The target was a GIN domain-containing protein from Zobellia roscoffensis, possibly a single domain of it, with the sequence: MRTDLGNVKMYKNATAILEGTTYELYANLFENSKLKSEKLEAEAVYLTIEESATADVHPTKTIQLTSSGSARTHLYGEAKVEILDFLDTSELHKEK

The starting design was a minibinder of 83 residues: QPAARLRARFPRDPDAPEDDWSYVNIEVSSPRARRSLERSARRIEAERRRNPDGPDRFVIEIKDGGSSLRLTLDGNAILELLD

Predicted starting complex, target first:
């Protein structure tokens, strides 16, 4: 049985650092929250990011992204990207 | 469901109303991960009672089989296990 982190939800100006390995990462980031998870290798990432939040994520197989507002996503690794919504002035940056 | 929920709230200003505090909610879905999260949160709270001037950061470690997660939080976070 694979172990999953269920859901990470972040609000206001929260900052969290995630490290390790997991099968799935579900994250919902709002307001001005910041998720630093470039050292968490997740096989599948499911990210909803809005407003002015930022996220560093490291999917190893897939990422599904819902992005809006002025949110910024920094993508580490070589996963396949599926864009569900990409609205407003939000950005997706591939890091090497 | 056997999910566990942890809320970490961050008082930015001790005089600020609580509805302005930043927060993170963490949910885990396996019974083993739930027990790991609960054990870690209780250990941190017990350590705070013994050492109120403790470290600037907490590390919560959640393990289940081949998965591991380390979460680093500000040491002033107020931790609550939610049912």
């Amino acid at each position: 049985m694979r172990t999953d982190l269920g859901n990470v939800k972040m609000y206001k100006n929260a900052t969290a650092i995630l490290e390790g390995t997991t099968y799935e990462l579900y994250a919902n980031l709002f307001e001005n929250s910041k998720l630093k998870s470039e050292k968490l290798e997740a096989e599948a990432v499911y990210l909803t990011i809005e407003e002015s939040a930022t996220a560093d994520v490291h999917p190893t197989k897939t990422i599904q992204l819902t992005s809006s507002g002025s949110a910024r996503t920094h993508l580490y690794g070589e996963a396949k990207v599926e864009i569900l919504d990409f609205l407003d002035t939000s950005e997706l940056h591939k890091e090497k | 469901q056997p999910a566990a929920r942890l809320r970490a709230r961050f008082p930015r200003d001790p005089d600020a109303p609580e509805d302005d505090w930043s927060y993170v909610n963490i949910e885990v879905s396996s019974p083993r991960a739930r027990r790991s999260l609960e054990r870690s949160a209780r250990r941190i709270e017990a350590e705070r009672r013994r050492n109120p001037d403790g470290p600037d950061r907490f590390v919560i470690e959640i393990k289940d089989g081949g998965s591991s997660l380390r979460l680093t939080l500000d040491g002033n976070a107020i931790l609550e296990l939610l049912d």

The site comprised two target strands, N7 to Y11 and T15 to E19, with the adjoining loops and L40. Binder strand 2 formed backbone hydrogen bonds along the first of these, and binder strand 4 along the second, while binder side chains rested against hydrophobic target residues such as L5, M10 and L18. All structures and binding effects described here were computed, not observed. Each candidate was made from the best design so far, called the parent, and compared with it.

Swapping in Y23→M/T72→V left the design a stronger predicted binder. On strand 2, M23 kept the tyrosine's backbone hydrogen bond and packing with target Y11. On strand 4, V72 kept the backbone bond to target I17 and now also packed against it, plausibly because a methyl group suits that nonpolar neighbour better than threonine's hydroxyl. Binder R70 also gained a salt bridge to target E19. Neither mutation could be credited alone, and both were carried forward.

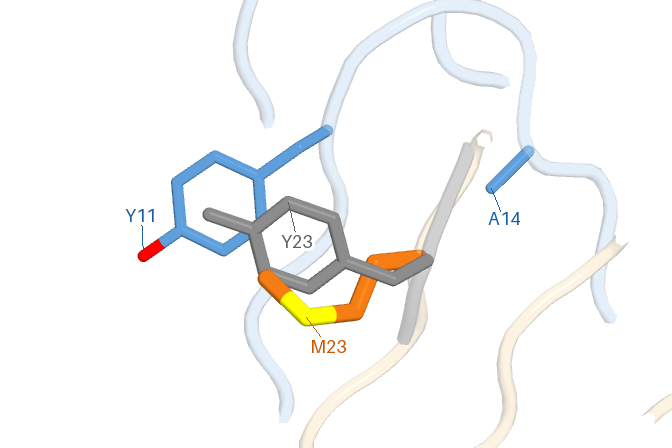
Y23→M beside target Y11 and A14, with the old side chain gray, the new one orange and target residues blue. Only one of the repeated predictions is pictured each time, with dashes for its possible hydrogen bonds; the text counts only contacts that most of the models share.

The N25→E/L69→M candidate was predicted to engage the target far more strongly than the parent did. E25 made the same backbone bond to target K9 as asparagine had. On strand 4, the parent's L69 touched target L5 and L40, whereas M69 reached L18 as well, suggesting that the longer, flexible chain fitted this hydrophobic patch better. Binder V24 also gained contact with target A16, and binder I62 with target L5. Each mutation's share was unresolved, and this candidate became the parent.

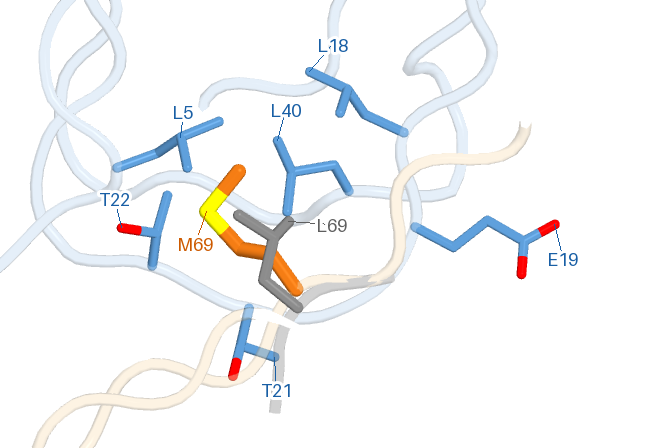
L69→M among target L5, L18 and L40.

With I62→P/M69→L, the modelled hold on the target loosened sharply. I62 on strand 3 and M69 had both leaned on target L5, but the candidate could not be placed reliably. Leucine at 69 had been compatible with the interface earlier, so suspicion fell mainly on proline, which lacks an amide hydrogen and tends to disrupt strands. The parent was kept.

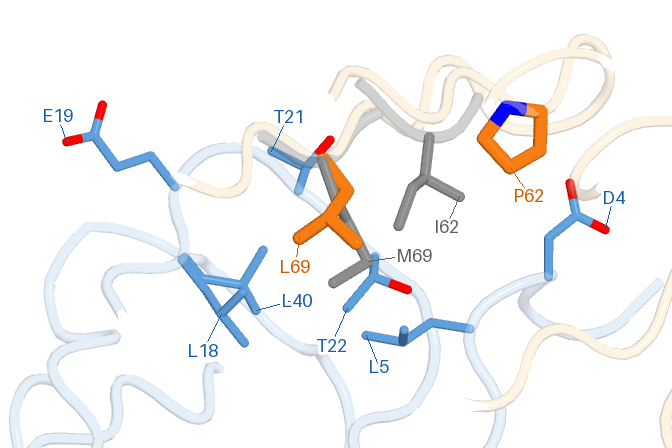
I62→P/M69→L near target L5, L18 and L40.

The binder with S67→N roughly matched the parent in predicted binding. S67 on strand 4 had hydrogen-bonded to target T22 and packed against it. Asparagine bonded instead to target D4 and T21, while lying against T21 and T22. One polar arrangement apparently replaced another of similar worth, and the mutation was not adopted.

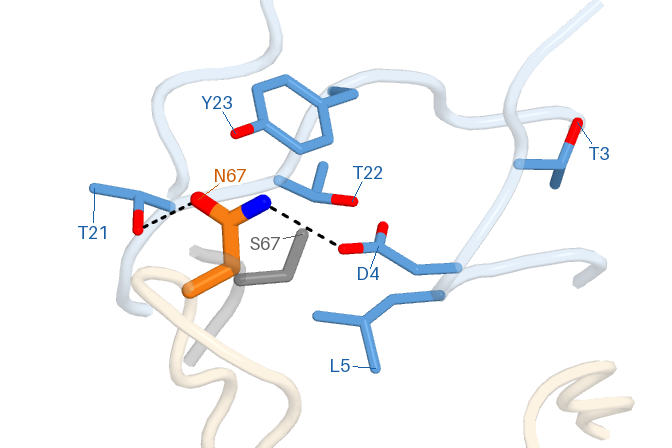
S67→N beside target D4, T21 and T22.

As for V28→L, the design ended up binding far worse in the prediction. V28 on strand 2 had packed against target L5, but leucine only grazed L5 and G6, and binder I62 lost its own contact with that target leucine. The larger side chain may have disturbed a close fit that suited compact, strand-favoring valine. V28 stayed.

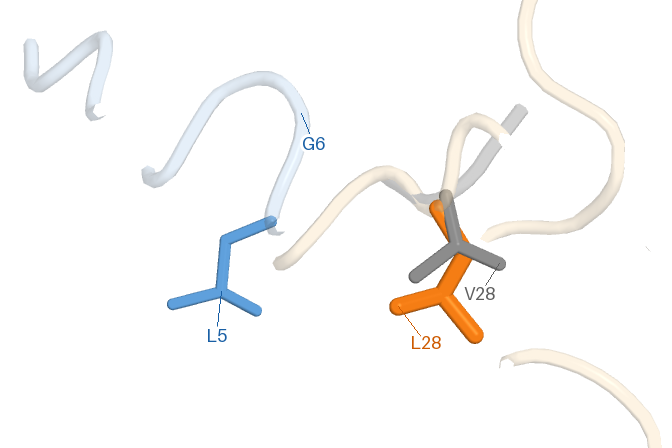
V28→L next to target L5 and G6.

Introducing M69→D made the design a much weaker predicted binder. Methionine's packing with target L5, L18 and L40 gave way to a model with no dependable binding position. Burying a charged carboxylate among leucines would strip it of water without offering a partner, a likely reason for the loss. The candidate was discarded.

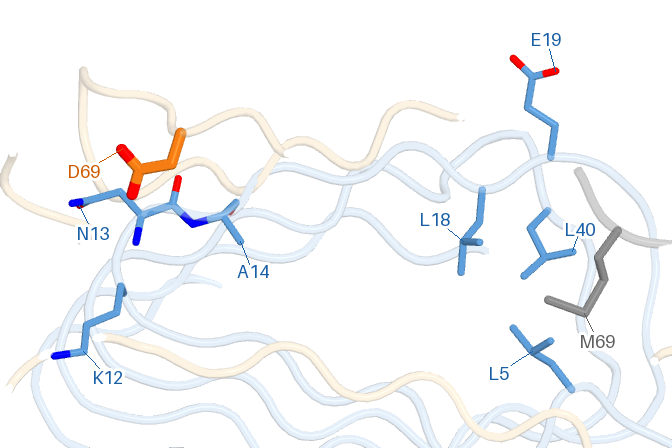
M69→D, laid onto the parent's pose, with target L5, L18 and L40.

The S22→I/M69→I candidate was computed to engage the target far less strongly than the parent, and it was dropped. Its placement was uncertain. In the parent, S22 on strand 2 had hydrogen-bonded to the backbone of target N13 and nestled against N13 and A14. Isoleucine has no hydroxyl for that bond, and at 69 it is shorter and stiffer than methionine, so either mutation could have contributed.

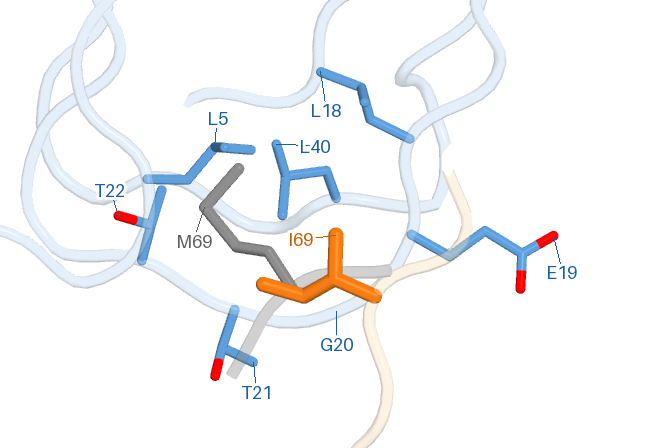
M69→I with target L5, L18, T21 and L40.

With V28→D/M69→I, the predicted grip slackened greatly. D28 only brushed target T3 through G6, where valine had packed against L5. I69 kept target L5 and L40 but exchanged L18 for T3. Both mutations thus gave up hydrophobic contact, which probably explained the decline, and neither was kept.

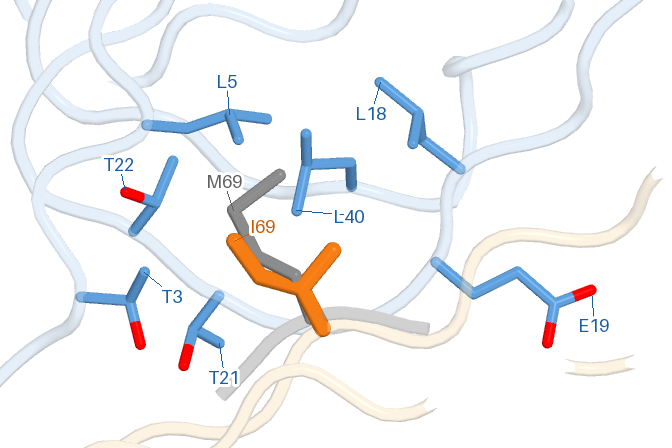
M69→I among target T3, L5, L18 and L40.

The binder with S29→L/D64→E fell far short of the parent in modelled binding. Loop residue S29 had scarcely reached target D4, and leucine settled against target G6. On strand 3, D64 had lightly touched target T3, whereas the longer glutamate pressed its negative charge close to target D4. Binder I62 also lost contact with target L5. Repulsion and lost packing were both plausible causes, and the parent stood.

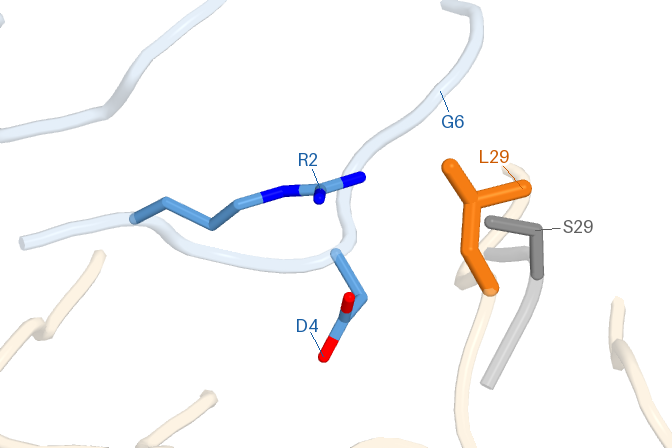
S29→L near target R2, D4 and G6.

For S22→W/L71→I, predicted binding came out far worse, and no trustworthy complex emerged. S22 had fitted against target N13 and A14, and L71 on strand 4 against target L18. Replacing a small hydrogen-bonding residue with a bulky indole was the more drastic change, though this pair alone could not assign the blame. The candidate was set aside.

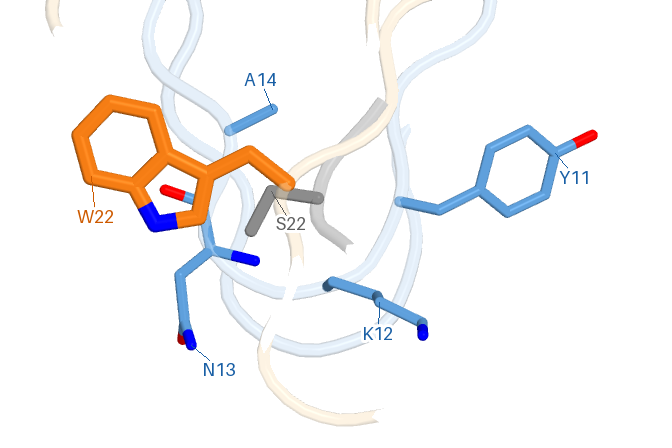
S22→W beside target Y11, K12, N13 and A14.

Swapping in D64→R/M69→S left a far weaker predicted binder, with no well-defined position on the target. Arginine might in principle have complemented target D4, but small, polar serine could hardly replace methionine against target L5, L18 and L40. That reading agreed with M69→D, although harm from the arginine could not be excluded. The parent was retained.

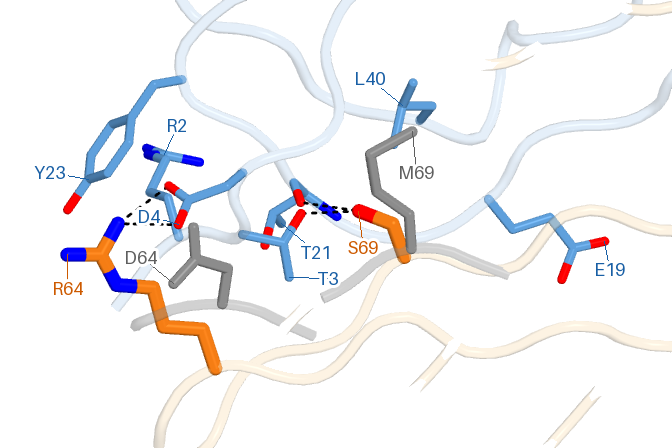
D64→R/M69→S near target T3, D4 and L40.

The S22→Y candidate was predicted to engage the target much less strongly than the parent did. It could not be placed with confidence, and here the change at 22 acted alone. Together with the isoleucine and tryptophan candidates, it suggested that the target turn at N13 and A14 needed serine's small size, its hydrogen bond, or both. S22 remained.

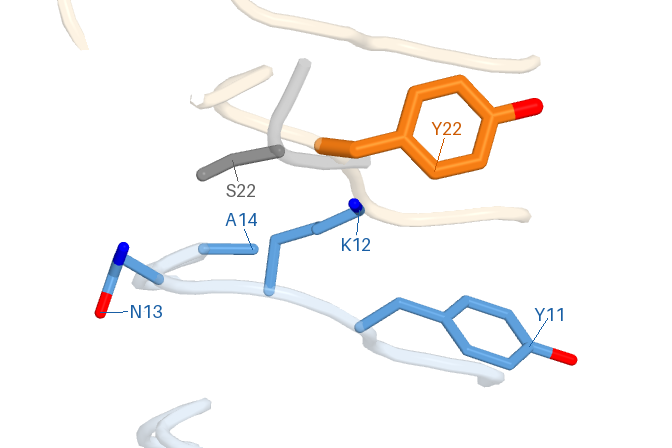
S22→Y alongside target Y11 through A14.

With E25→P/S68→H, the computed hold loosened severely, and the binding geometry became uncertain. E25 had paired through its backbone with target K9, and S68 with target T21. Histidine can still make such bonds, whereas proline cannot donate one, so disruption of strand 2 was the likelier cause. Neither mutation was tested alone or carried forward.

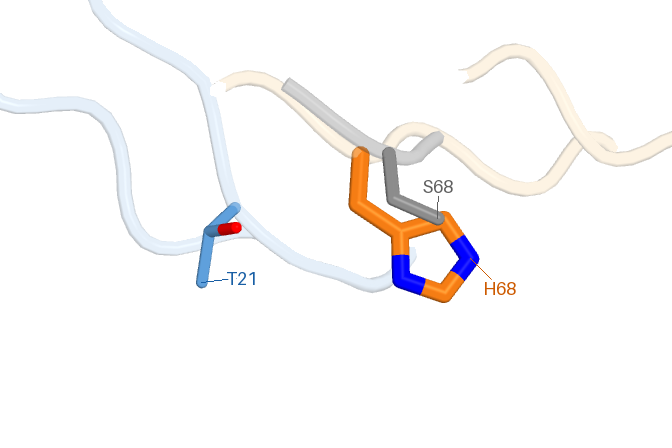
S68→H next to target T21.

The binder with E27→D/L71→I was about level with the parent in predicted affinity. D27 preserved the backbone bond to target N7, and I71 the packing against target L18. Elsewhere, binder S29 gained a hydrogen bond to the backbone of target D4, but binder R5 approached the like-charged target K9, and binder V24 lost contact with target A16. These shifts may have cancelled out, and the parent was unchanged.

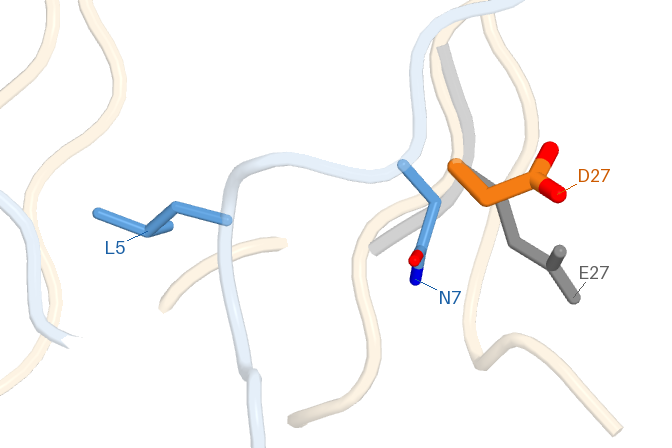
E27→D beside target L5 and N7.

As for D20→N/D64→Q, the design ended up with much poorer predicted binding and was not kept. Binder loop position 20 only skimmed target K12, before and after. Q64 traded aspartate's faint contact with target T3 for packing and a hydrogen bond with target D4. These apparently favorable contacts did not explain the loss.

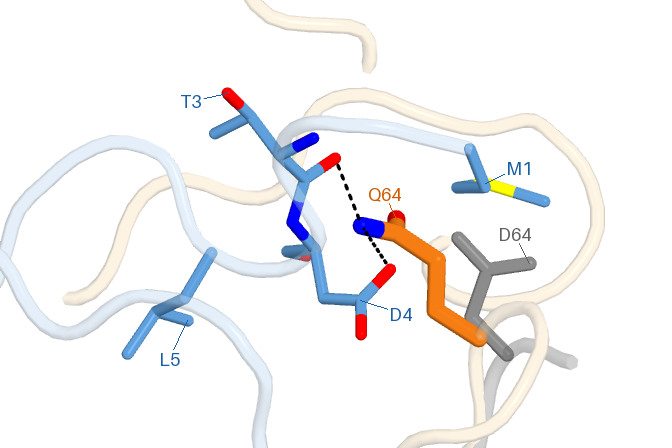
D64→Q near target T3, D4 and L5.

Introducing I26→P/L71→I produced a far weaker predicted binder, for which no reliable placement was found. I26 had packed against target V8, between binder residues that paired with target K9 and N7. Since I71 had been tolerated alongside E27→D, proline distorting this stretch of strand 2 was the more probable cause. The parent stayed.

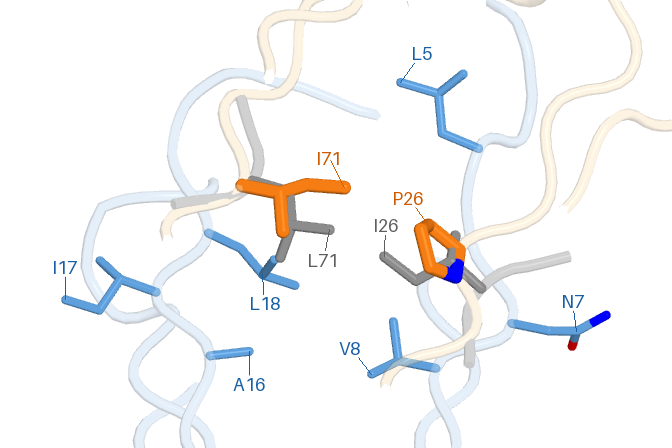
I26→P/L71→I with target N7, V8, A16 and L18.

The candidate with L71→I alone was computed to engage the target more strongly than the parent did. Isoleucine packed against target L18, as leucine had, while binder V24, I26 and V72 lost their packing with target A16, V8 and I17, respectively. The contacts therefore did not account for the gain, though isoleucine's branching near the backbone favors strands and may have steadied strand 4. The result implied that the accompanying mutations had masked this benefit in earlier candidates. This design became the parent.

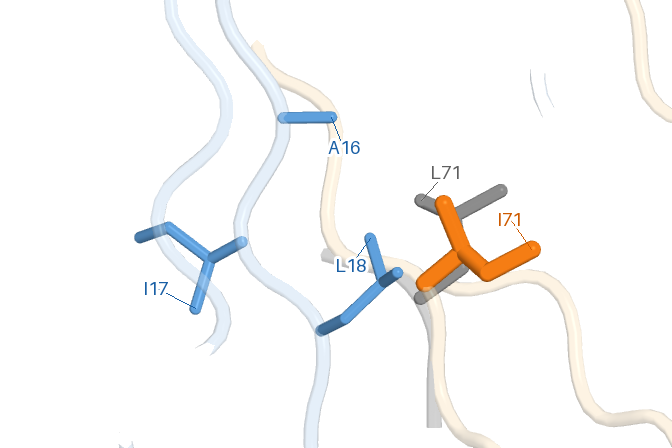
L71→I beside target A16, I17 and L18.

With M23→Y/I71→L, the predicted hold weakened greatly. Both positions returned to their starting residues and kept their partners, target Y11 and L18. Binder L73 lost contact with target A16, while binder D19 gained a backbone hydrogen bond to target K12 and binder V72 regained target I17, so the contacts gave no clear explanation. The fall was larger than the gain from L71→I, suggesting that methionine at 23 also mattered. Neither reversion was kept.

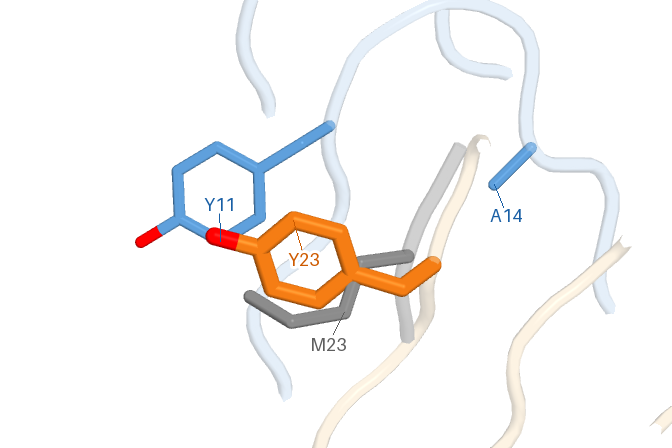
M23→Y beside target Y11 and A14.

The best design overall carried Y23→M/N25→E/L69→M/L71→I/T72→V. It had a confidently modelled interface and was predicted to bind far better than the starting design. Its sequence was: QPAARLRARFPRDPDAPEDDWSMVEIEVSSPRARRSLERSARRIEAERRRNPDGPDRFVIEIKDGGSSMRIVLDGNAILELLD

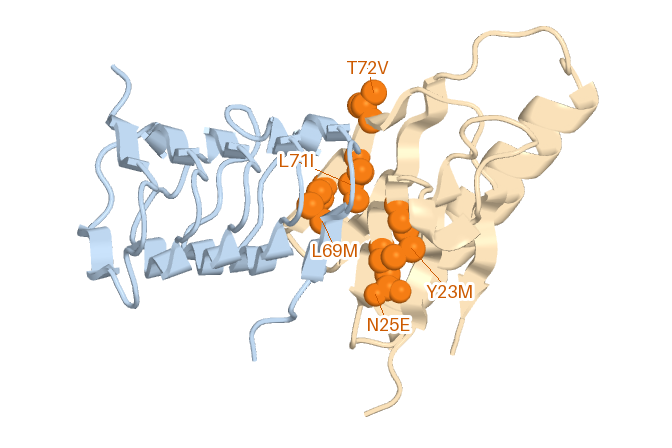
The whole final complex, with the target pale blue, the binder pale orange and the side chains that differ from the start as orange spheres.

Taken together, the predictions favored a binder that paired with both target strands. Binder positions 23, 25 and 27 made backbone bonds to target Y11, K9 and N7, while positions 68, 70 and 72 did so with target T21, E19 and I17. On this framework, the preferred side chains were flexible methionine at 69 against the target's leucine patch, isoleucine at 71 against target L18, compact valine at 28 and small, hydrogen-bonding serine at 22. Methionine at 23 probably helped as well. E25 and V72 arrived in favorable pairs without being isolated, and binder R70 supplied a salt bridge to target E19.

The predictions disfavored charged or small polar residues at binder position 69, bulky residues at 22, and leucine or aspartate at 28. Every candidate with a proline introduced into a strand, or a longer side chain in place of D64, also fared far worse, although those mutations always came with another. Additional contacts were no guarantee of better predicted binding, and the gains came from substitutions that preserved the backbone pairing while adjusting the side chains along it.